# Side-chain swaps in a nanobody against a Vibrio DUF2850 protein

The target is a DUF2850 domain-containing protein from Vibrio, possibly a single domain of it: MVHKSSALRSSRSRFLFVIPLAIVCVFGYFHQQSVDPRKVYGVWVEVDAPPYQSDTLELSSSGVVINNRLVSTSFEFDGKQVTIITGEGATVYVVTGPFDSPRLKRIVPVSPIKQFAKIMM

The starting nanobody, numbered sequentially rather than by an antibody scheme, is: QVQLVETGGGSVQAGDSLTLSCAASERGVFDRAVGWYRQVPGKEREPVAALFVILGSTNYADSVEGRFTISRDNAKNTMYLRMSSLKPEDTAVYYCAAAAKDSDGYYYAYWGQGTQVTVSS

Predicted complex (target, then binder):
Amino acid sequence: MVHKSSALRSSRSRFLFVIPLAIVCVFGYFHQQSVDPRKVYGVWVEVDAPPYQSDTLELSSSGVVINNRLVSTSFEFDGKQVTIITGEGATVYVVTGPFDSPRLKRIVPVSPIKQFAKIMM
Amino acid sequence: QVQLVETGGGSVQAGDSLTLSCAASERGVFDRAVGWYRQVPGKEREPVAALFVILGSTNYADSVEGRFTISRDNAKNTMYLRMSSLKPEDTAVYYCAAAAKDSDGYYYAYWGQGTQVTVSS
């Protein structure tokens, strides 16, 4: 009666749980790799600005430095955008450009136009 | 012009240690962000270690974390990479780099000439 049906159902259930769990682990791993903030760590220099008026932006695990001043102890990266929150509000950059020459393009605030090029890791 | 010169490369056995040095031609070169890169022929140059001086933080490639240590000595105007538990996969030309301001008012990444590290089985 019940024993044979339970055994067959239990065997199928174990296989069904193992396959979905493996898929979830694979998605979790790739998601974590895609939002790894180390992709944007480095020193970024403002493009198309005059000397001594160009900003520098440093992103690391310990926070954000702008023009040799610590402005935040962290930033958020969602795989595409960098968000920096300071006492003056939020600044958002989108990562653009080719892999070997990436840019940070400011989208919040959208004006004036501001863009940075990575000069060092 | 800022010049960086690496020394300390050579041939060693797997499991050995080496310390690379990077001397700068001017003071202040290692005051912002400094790093080590490596390149295997036929591959792109990859970051190995970074020191973000203002933040006081370090970042390492996953492949070297726990084995390599970046540091600097301000009195000697020199940056170091201490490499321990070396593996054949660590064989590469190693470059030091620093983000520094030049006389024109812009930040640049300055690079050394590279030093060969060869690790035999």

Every structure and outcome here comes from computed predictions of the interface, not from measurement.

## Asp104 to Asn

Problem: What is the predicted verdict on swapping the binder's Asp104 to Asn?

Solution: Detrimental, so the parent sequence (the best design so far) stays. Either side chain at this CDR3 position only grazes target Pro51 and Tyr52. Elsewhere, binder Arg32 gains packing against target Asn68, while binder Phe52 loses it against Glu58. The negative charge may matter, but the contacts do not show why.

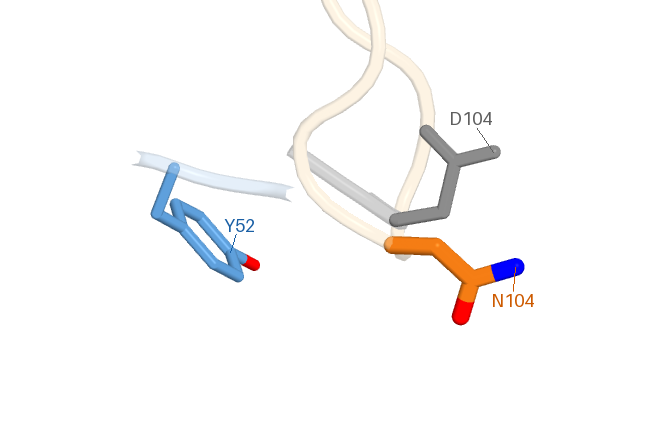
Asp104 to Asn beside target Tyr52, with the old side chain gray, the new one orange and the target's residues blue. Here and below, any dashes link polar atoms that lie close in one sampled model; the text counts only contacts that most of the models share.

## Leu55 to Ala

Problem: Is the Leu55 to Ala variant predicted to be a poorer binder than the parent sequence?

Solution: No, a far better one, and the swap is kept. In CDR2, leucine packs against target Ser62, Gly63 and Val65, whereas alanine merely brushes that area. Binder Arg32 gains packing on target Asn68, while binder Tyr37 and Ala50 lose theirs on Met121. Lost packing hardly explains a gain; perhaps leucine crowds this small, polar turn.

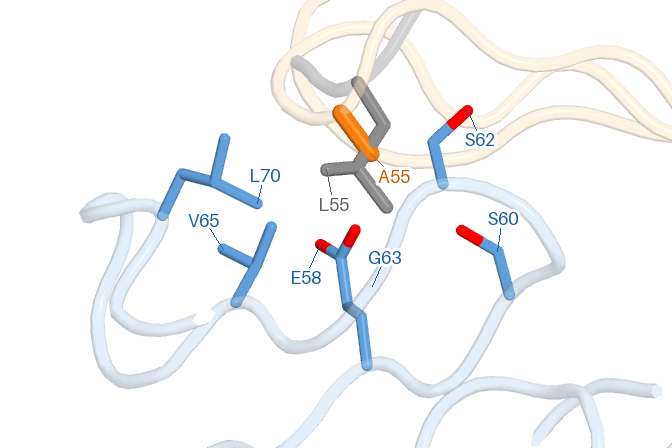
Leu55 to Ala near target Ser60, Ser62, Gly63 and Val65.

## Gly105 to Met

Problem: Would Gly105 to Met be a gain or a loss for predicted binding?

Solution: A large loss. This CDR3 glycine scarcely meets target Pro51, yet with methionine the binder has no reliable placement. The loop may need glycine's flexibility or small size.

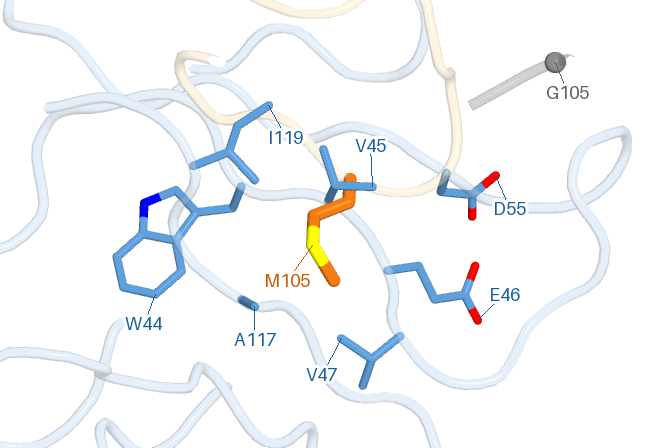
Gly105 to Met, overlaid on the parent's pose, near target Trp44, Val45, Glu46 and Asp55.

## Tyr106 to Arg

Problem: If the parent sequence acquires Tyr106 to Arg, which way does modelled binding move?

Solution: Upward, most likely, and the swap is carried forward. This CDR3 tyrosine packs on target Pro50, Pro51 and Ser54 and hydrogen-bonds to Ala49's backbone. Arginine instead packs on Val45 and Ser54 and hydrogen-bonds to Ser54 and Glu46's backbone. Binder Asp104 also gains a backbone-to-backbone bond with target Tyr52. A long, flexible hydrogen-bond donor plausibly suits the exposed oxygens here.

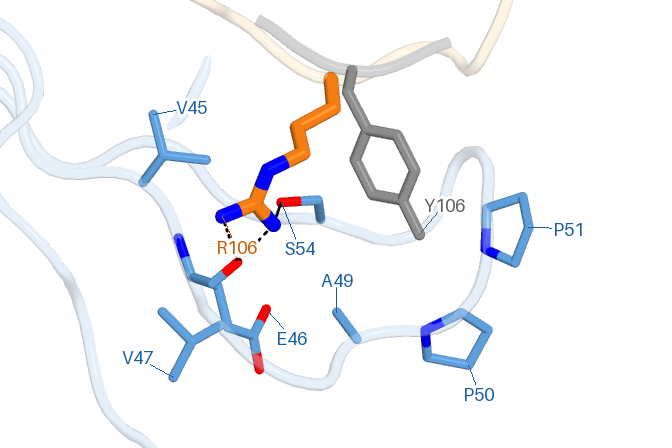
Tyr106 to Arg among target Val45, Glu46, Ala49, Pro50, Pro51 and Ser54.

## Arg32 to Gln

Problem: Would the Arg32 to Gln variant be a stronger or a weaker candidate?

Solution: Neither; predicted binding seems equivalent, and arginine stays. From CDR1, it forms a salt bridge with target Glu58 and hydrogen bonds to Asn68 and Asn67's backbone. Glutamine makes none of these. However, binder Tyr107 now packs on target Thr56 and bonds to Asn68, which may compensate. A conspicuous salt bridge need not be essential.

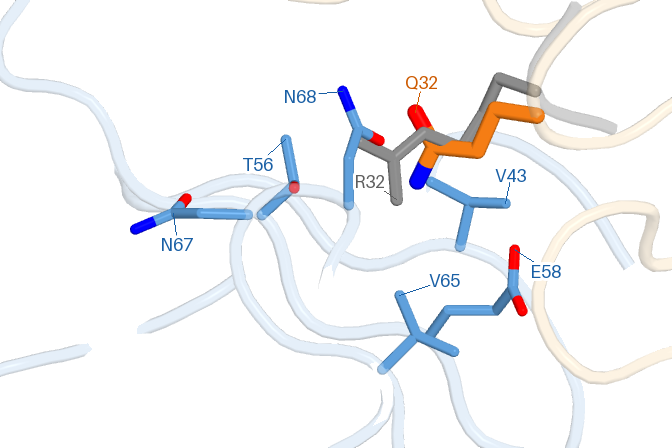
Arg32 to Gln facing target Thr56, Glu58, Asn67 and Asn68.

## Ala33 to Gln

Problem: Is the Ala33 to Gln variant expected to bind better or worse than the parent sequence?

Solution: Better, and it becomes the new parent. This CDR1 alanine hardly reaches the target. Glutamine packs on target Gly42, Val43 and Met120 and hydrogen-bonds to Val43's backbone. Binder Phe52 and Tyr107 also gain packing, though Arg32 and Arg106 each give up a hydrogen bond. Glutamine apparently fills a gap while offering the target's strand a polar partner.

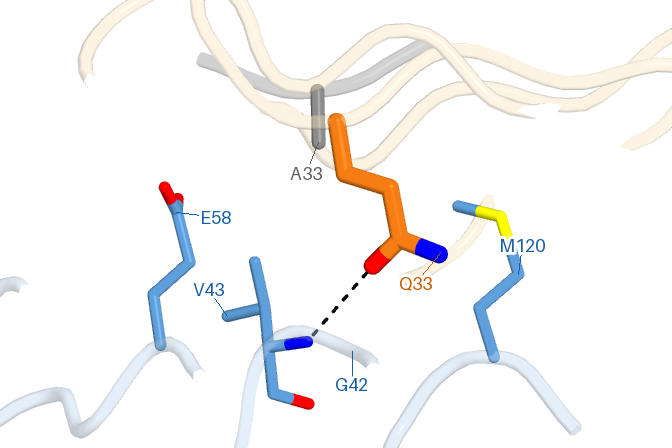
Ala33 to Gln beside target Gly42, Val43, Glu58 and Met120.

## Tyr107 to Phe

Problem: What verdict do the predictions give on Tyr107 to Phe?

Solution: Detrimental. Both rings pack from CDR3 against target Thr56, but binder Gln33 loses its packing on Gly42 and Val43, and binder Asp104 loses its backbone bond to Tyr52. The hydroxyl has no hydrogen bond to the target in the parent, so any help it gives may be indirect.

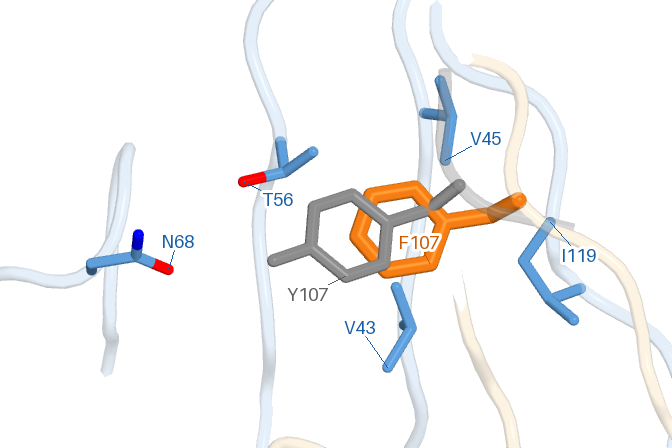
Tyr107 to Phe near target Val43, Val45, Thr56 and Asn68.

## Ala109 to Glu

Problem: Does modelling make the Ala109 to Glu variant a poorer binder than its parent?

Solution: Yes, far poorer. Both residues pack from CDR3 on target Met120, but surrounding contacts shuffle, and binder Ser103 loses its backbone bond to target Tyr52. A larger, charged side chain is probably costly against this hydrophobic tail.

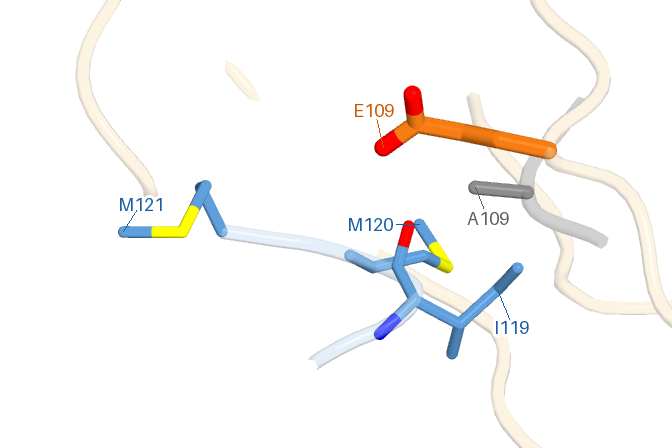
Ala109 to Glu beside target Ile119, Met120 and Met121.

## Phe52 to Asn

Problem: Is Phe52 to Asn a computed gain or loss for binding?

Solution: A large loss. The CDR2 ring lies across target Tyr41, Gly42, Glu58 and Ser60; with asparagine, no dependable binding arrangement emerges. A small amide likely cannot replace a broad, flat face resting over a glycine.

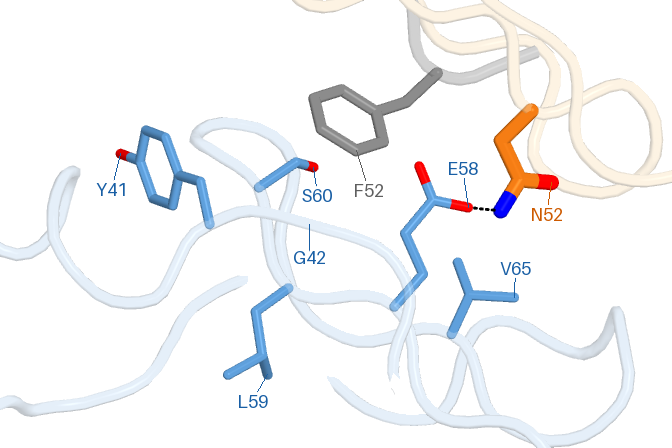
Phe52 to Asn near target Tyr41, Gly42, Glu58 and Ser60.

## Ile54 to Leu

Problem: Suppose the parent sequence takes on Ile54 to Leu. Where does predicted binding go?

Solution: Sharply downward, most likely. Isoleucine packs from CDR2 on target Val65 and Asn68. Leucine only skims Pro51, on a different patch, suggesting that the binder has shifted. These residues are isomers, so the position of the branch seems to matter.

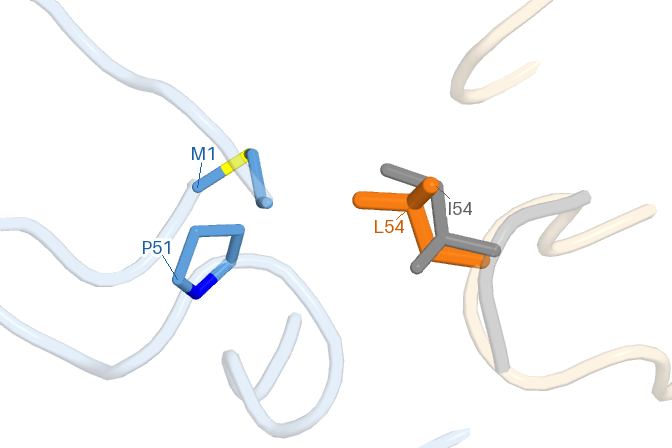
Ile54 to Leu, with the old binder overlaid on the new pose, near target Met1 and Pro51.

## Ser57 to Leu

Problem: Does Ser57 to Leu make a stronger or a weaker candidate?

Solution: Much weaker, the predictions suggest. This CDR2 serine hydrogen-bonds to target Ser60, whereas leucine only brushes Ser60, Ser61 and Ser62. Binder Phe52 and Asn59 also lose their packing on target Tyr41. The serine-rich turn appears to prefer a small polar neighbor.

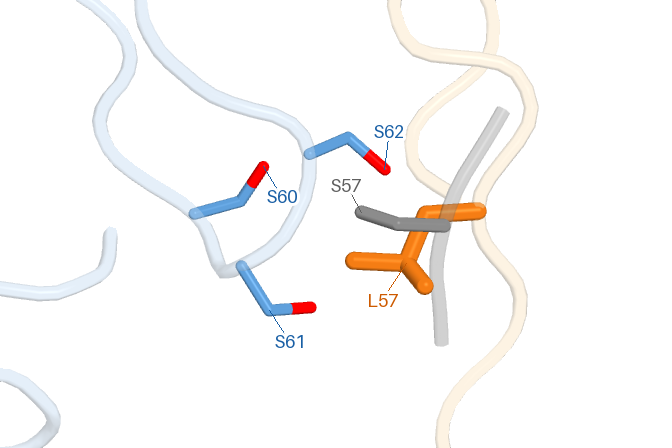
Ser57 to Leu facing target Ser60, Ser61 and Ser62.

## Asp104 to Ile

Problem: Would the Asp104 to Ile variant be predicted to bind better or worse than the parent sequence?

Solution: Far worse. Aspartate's backbone bonds to that of target Tyr52, while the isoleucine variant has no trustworthy pose. Since asparagine also fares worse here, aspartate's charge may help organize CDR3, and a branched hydrophobic residue may disturb it further.

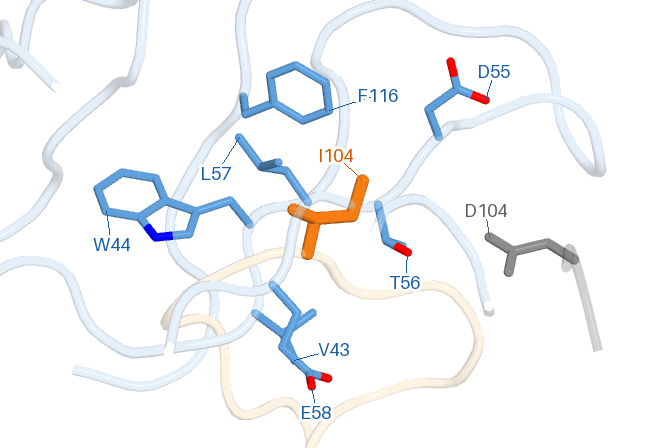
Asp104 to Ile, overlaid on the parent's pose, near target Trp44, Asp55, Thr56 and Leu57.

## Ser103 to Ala

Problem: What is the computed verdict on Ser103 to Ala?

Solution: Neutral, and serine stays. Both residues hydrogen-bond to target Tyr52 through their own CDR3 backbone, which probably makes the hydroxyl dispensable. Binder Asp104 trades its bond to Tyr52 for packing on Pro51, and a couple of other contacts lapse without evident cost.

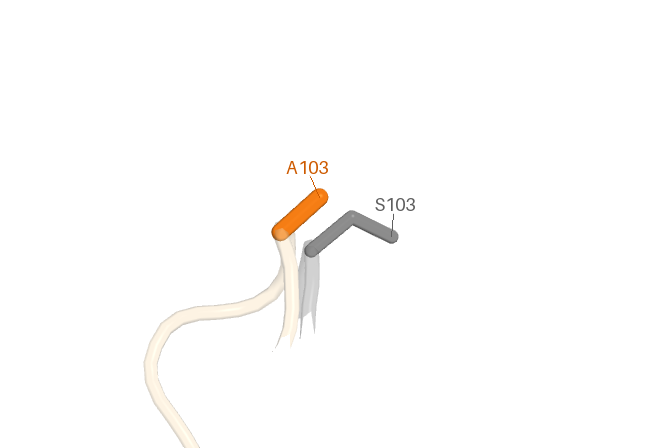
Ser103 to Ala, with no target residue near enough to draw.

## Gly105 to Asn

Problem: Is the Gly105 to Asn variant expected to be a poorer binder than the parent sequence?

Solution: Yes, poorer. Glycine hardly contacts the target, while asparagine packs on target Tyr52 and bonds to Pro51's backbone. Yet binder Gln33 loses its packing on Gly42 and Val43. As with methionine, adding a side chain may strain the loop, outweighing the new contacts.

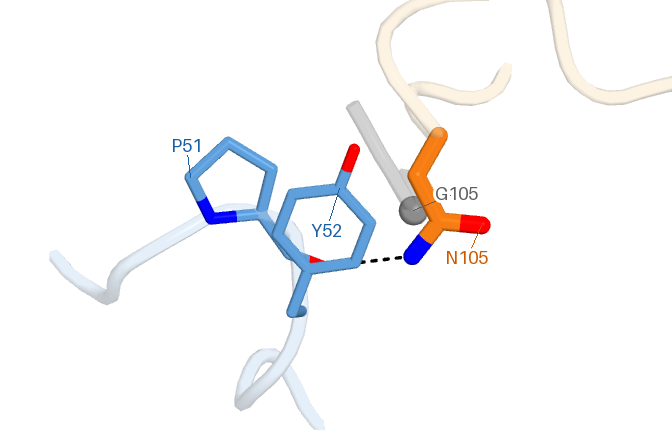
Gly105 to Asn beside target Pro51 and Tyr52.

## Ala97 to Phe

Problem: Would Ala97 to Phe bring a gain or a loss in modelled binding?

Solution: A large loss. Alanine, at the base of CDR3, already packs on target Met120, and with phenylalanine the complex cannot be placed with confidence. There is probably no room for a ring.

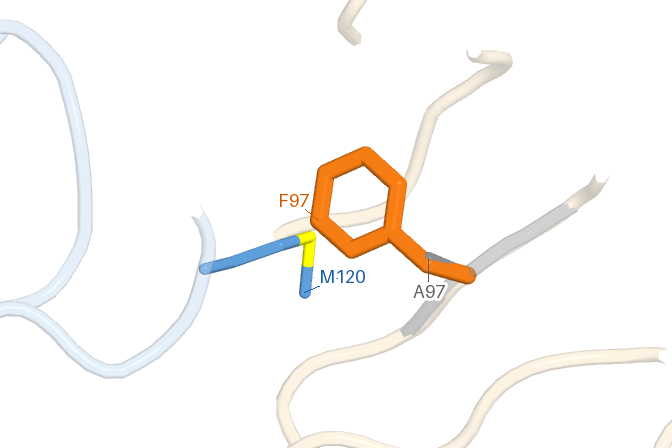
Ala97 to Phe, overlaid on the parent's pose, beside target Met120.

## The resulting design and what the target favors

The best design carries Leu55 to Ala, Tyr106 to Arg and Ala33 to Gln. Its interface is confidently modelled, and it is predicted to bind far better than the start.

Its sequence is: QVQLVETGGGSVQAGDSLTLSCAASERGVFDRQVGWYRQVPGKEREPVAALFVIAGSTNYADSVEGRFTISRDNAKNTMYLRMSSLKPEDTAVYYCAAAAKDSDGRYYAYWGQGTQVTVSS

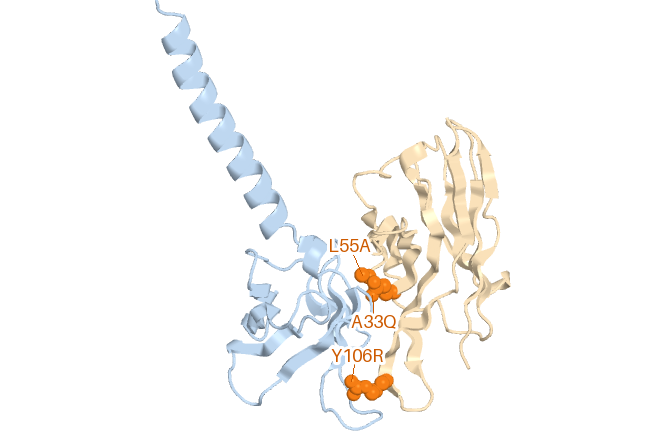
The whole final complex, with the target pale blue, the binder pale orange and the changed side chains as orange spheres.

In CDR2, the predictions favor the broad ring of Phe52 over target Tyr41 and Gly42, and Ile54 against Val65 and Asn68. Beside the target's serine-rich turn, they favor small residues, Ala55 and Ser57.

They also favor long hydrogen-bond donors that reach the target's backbone: Gln33 to Val43, and Arg106 to Glu46 and Ala49. CDR3 does best keeping Asp104, Gly105 and Tyr107, with compact Ala97 and Ala109 against target Met120. Binder positions 32 and 103 tolerate glutamine and alanine, respectively. Framework Tyr37 and Asp62 contact target Met121 and Arg38, but their importance is untested.

The predictions argue against bulk or negative charge beside target Met120, leucine beside the serine-rich turn, and giving binder position 105 a side chain. Even conservative swaps at binder positions 54, 104 and 107 lower predicted binding.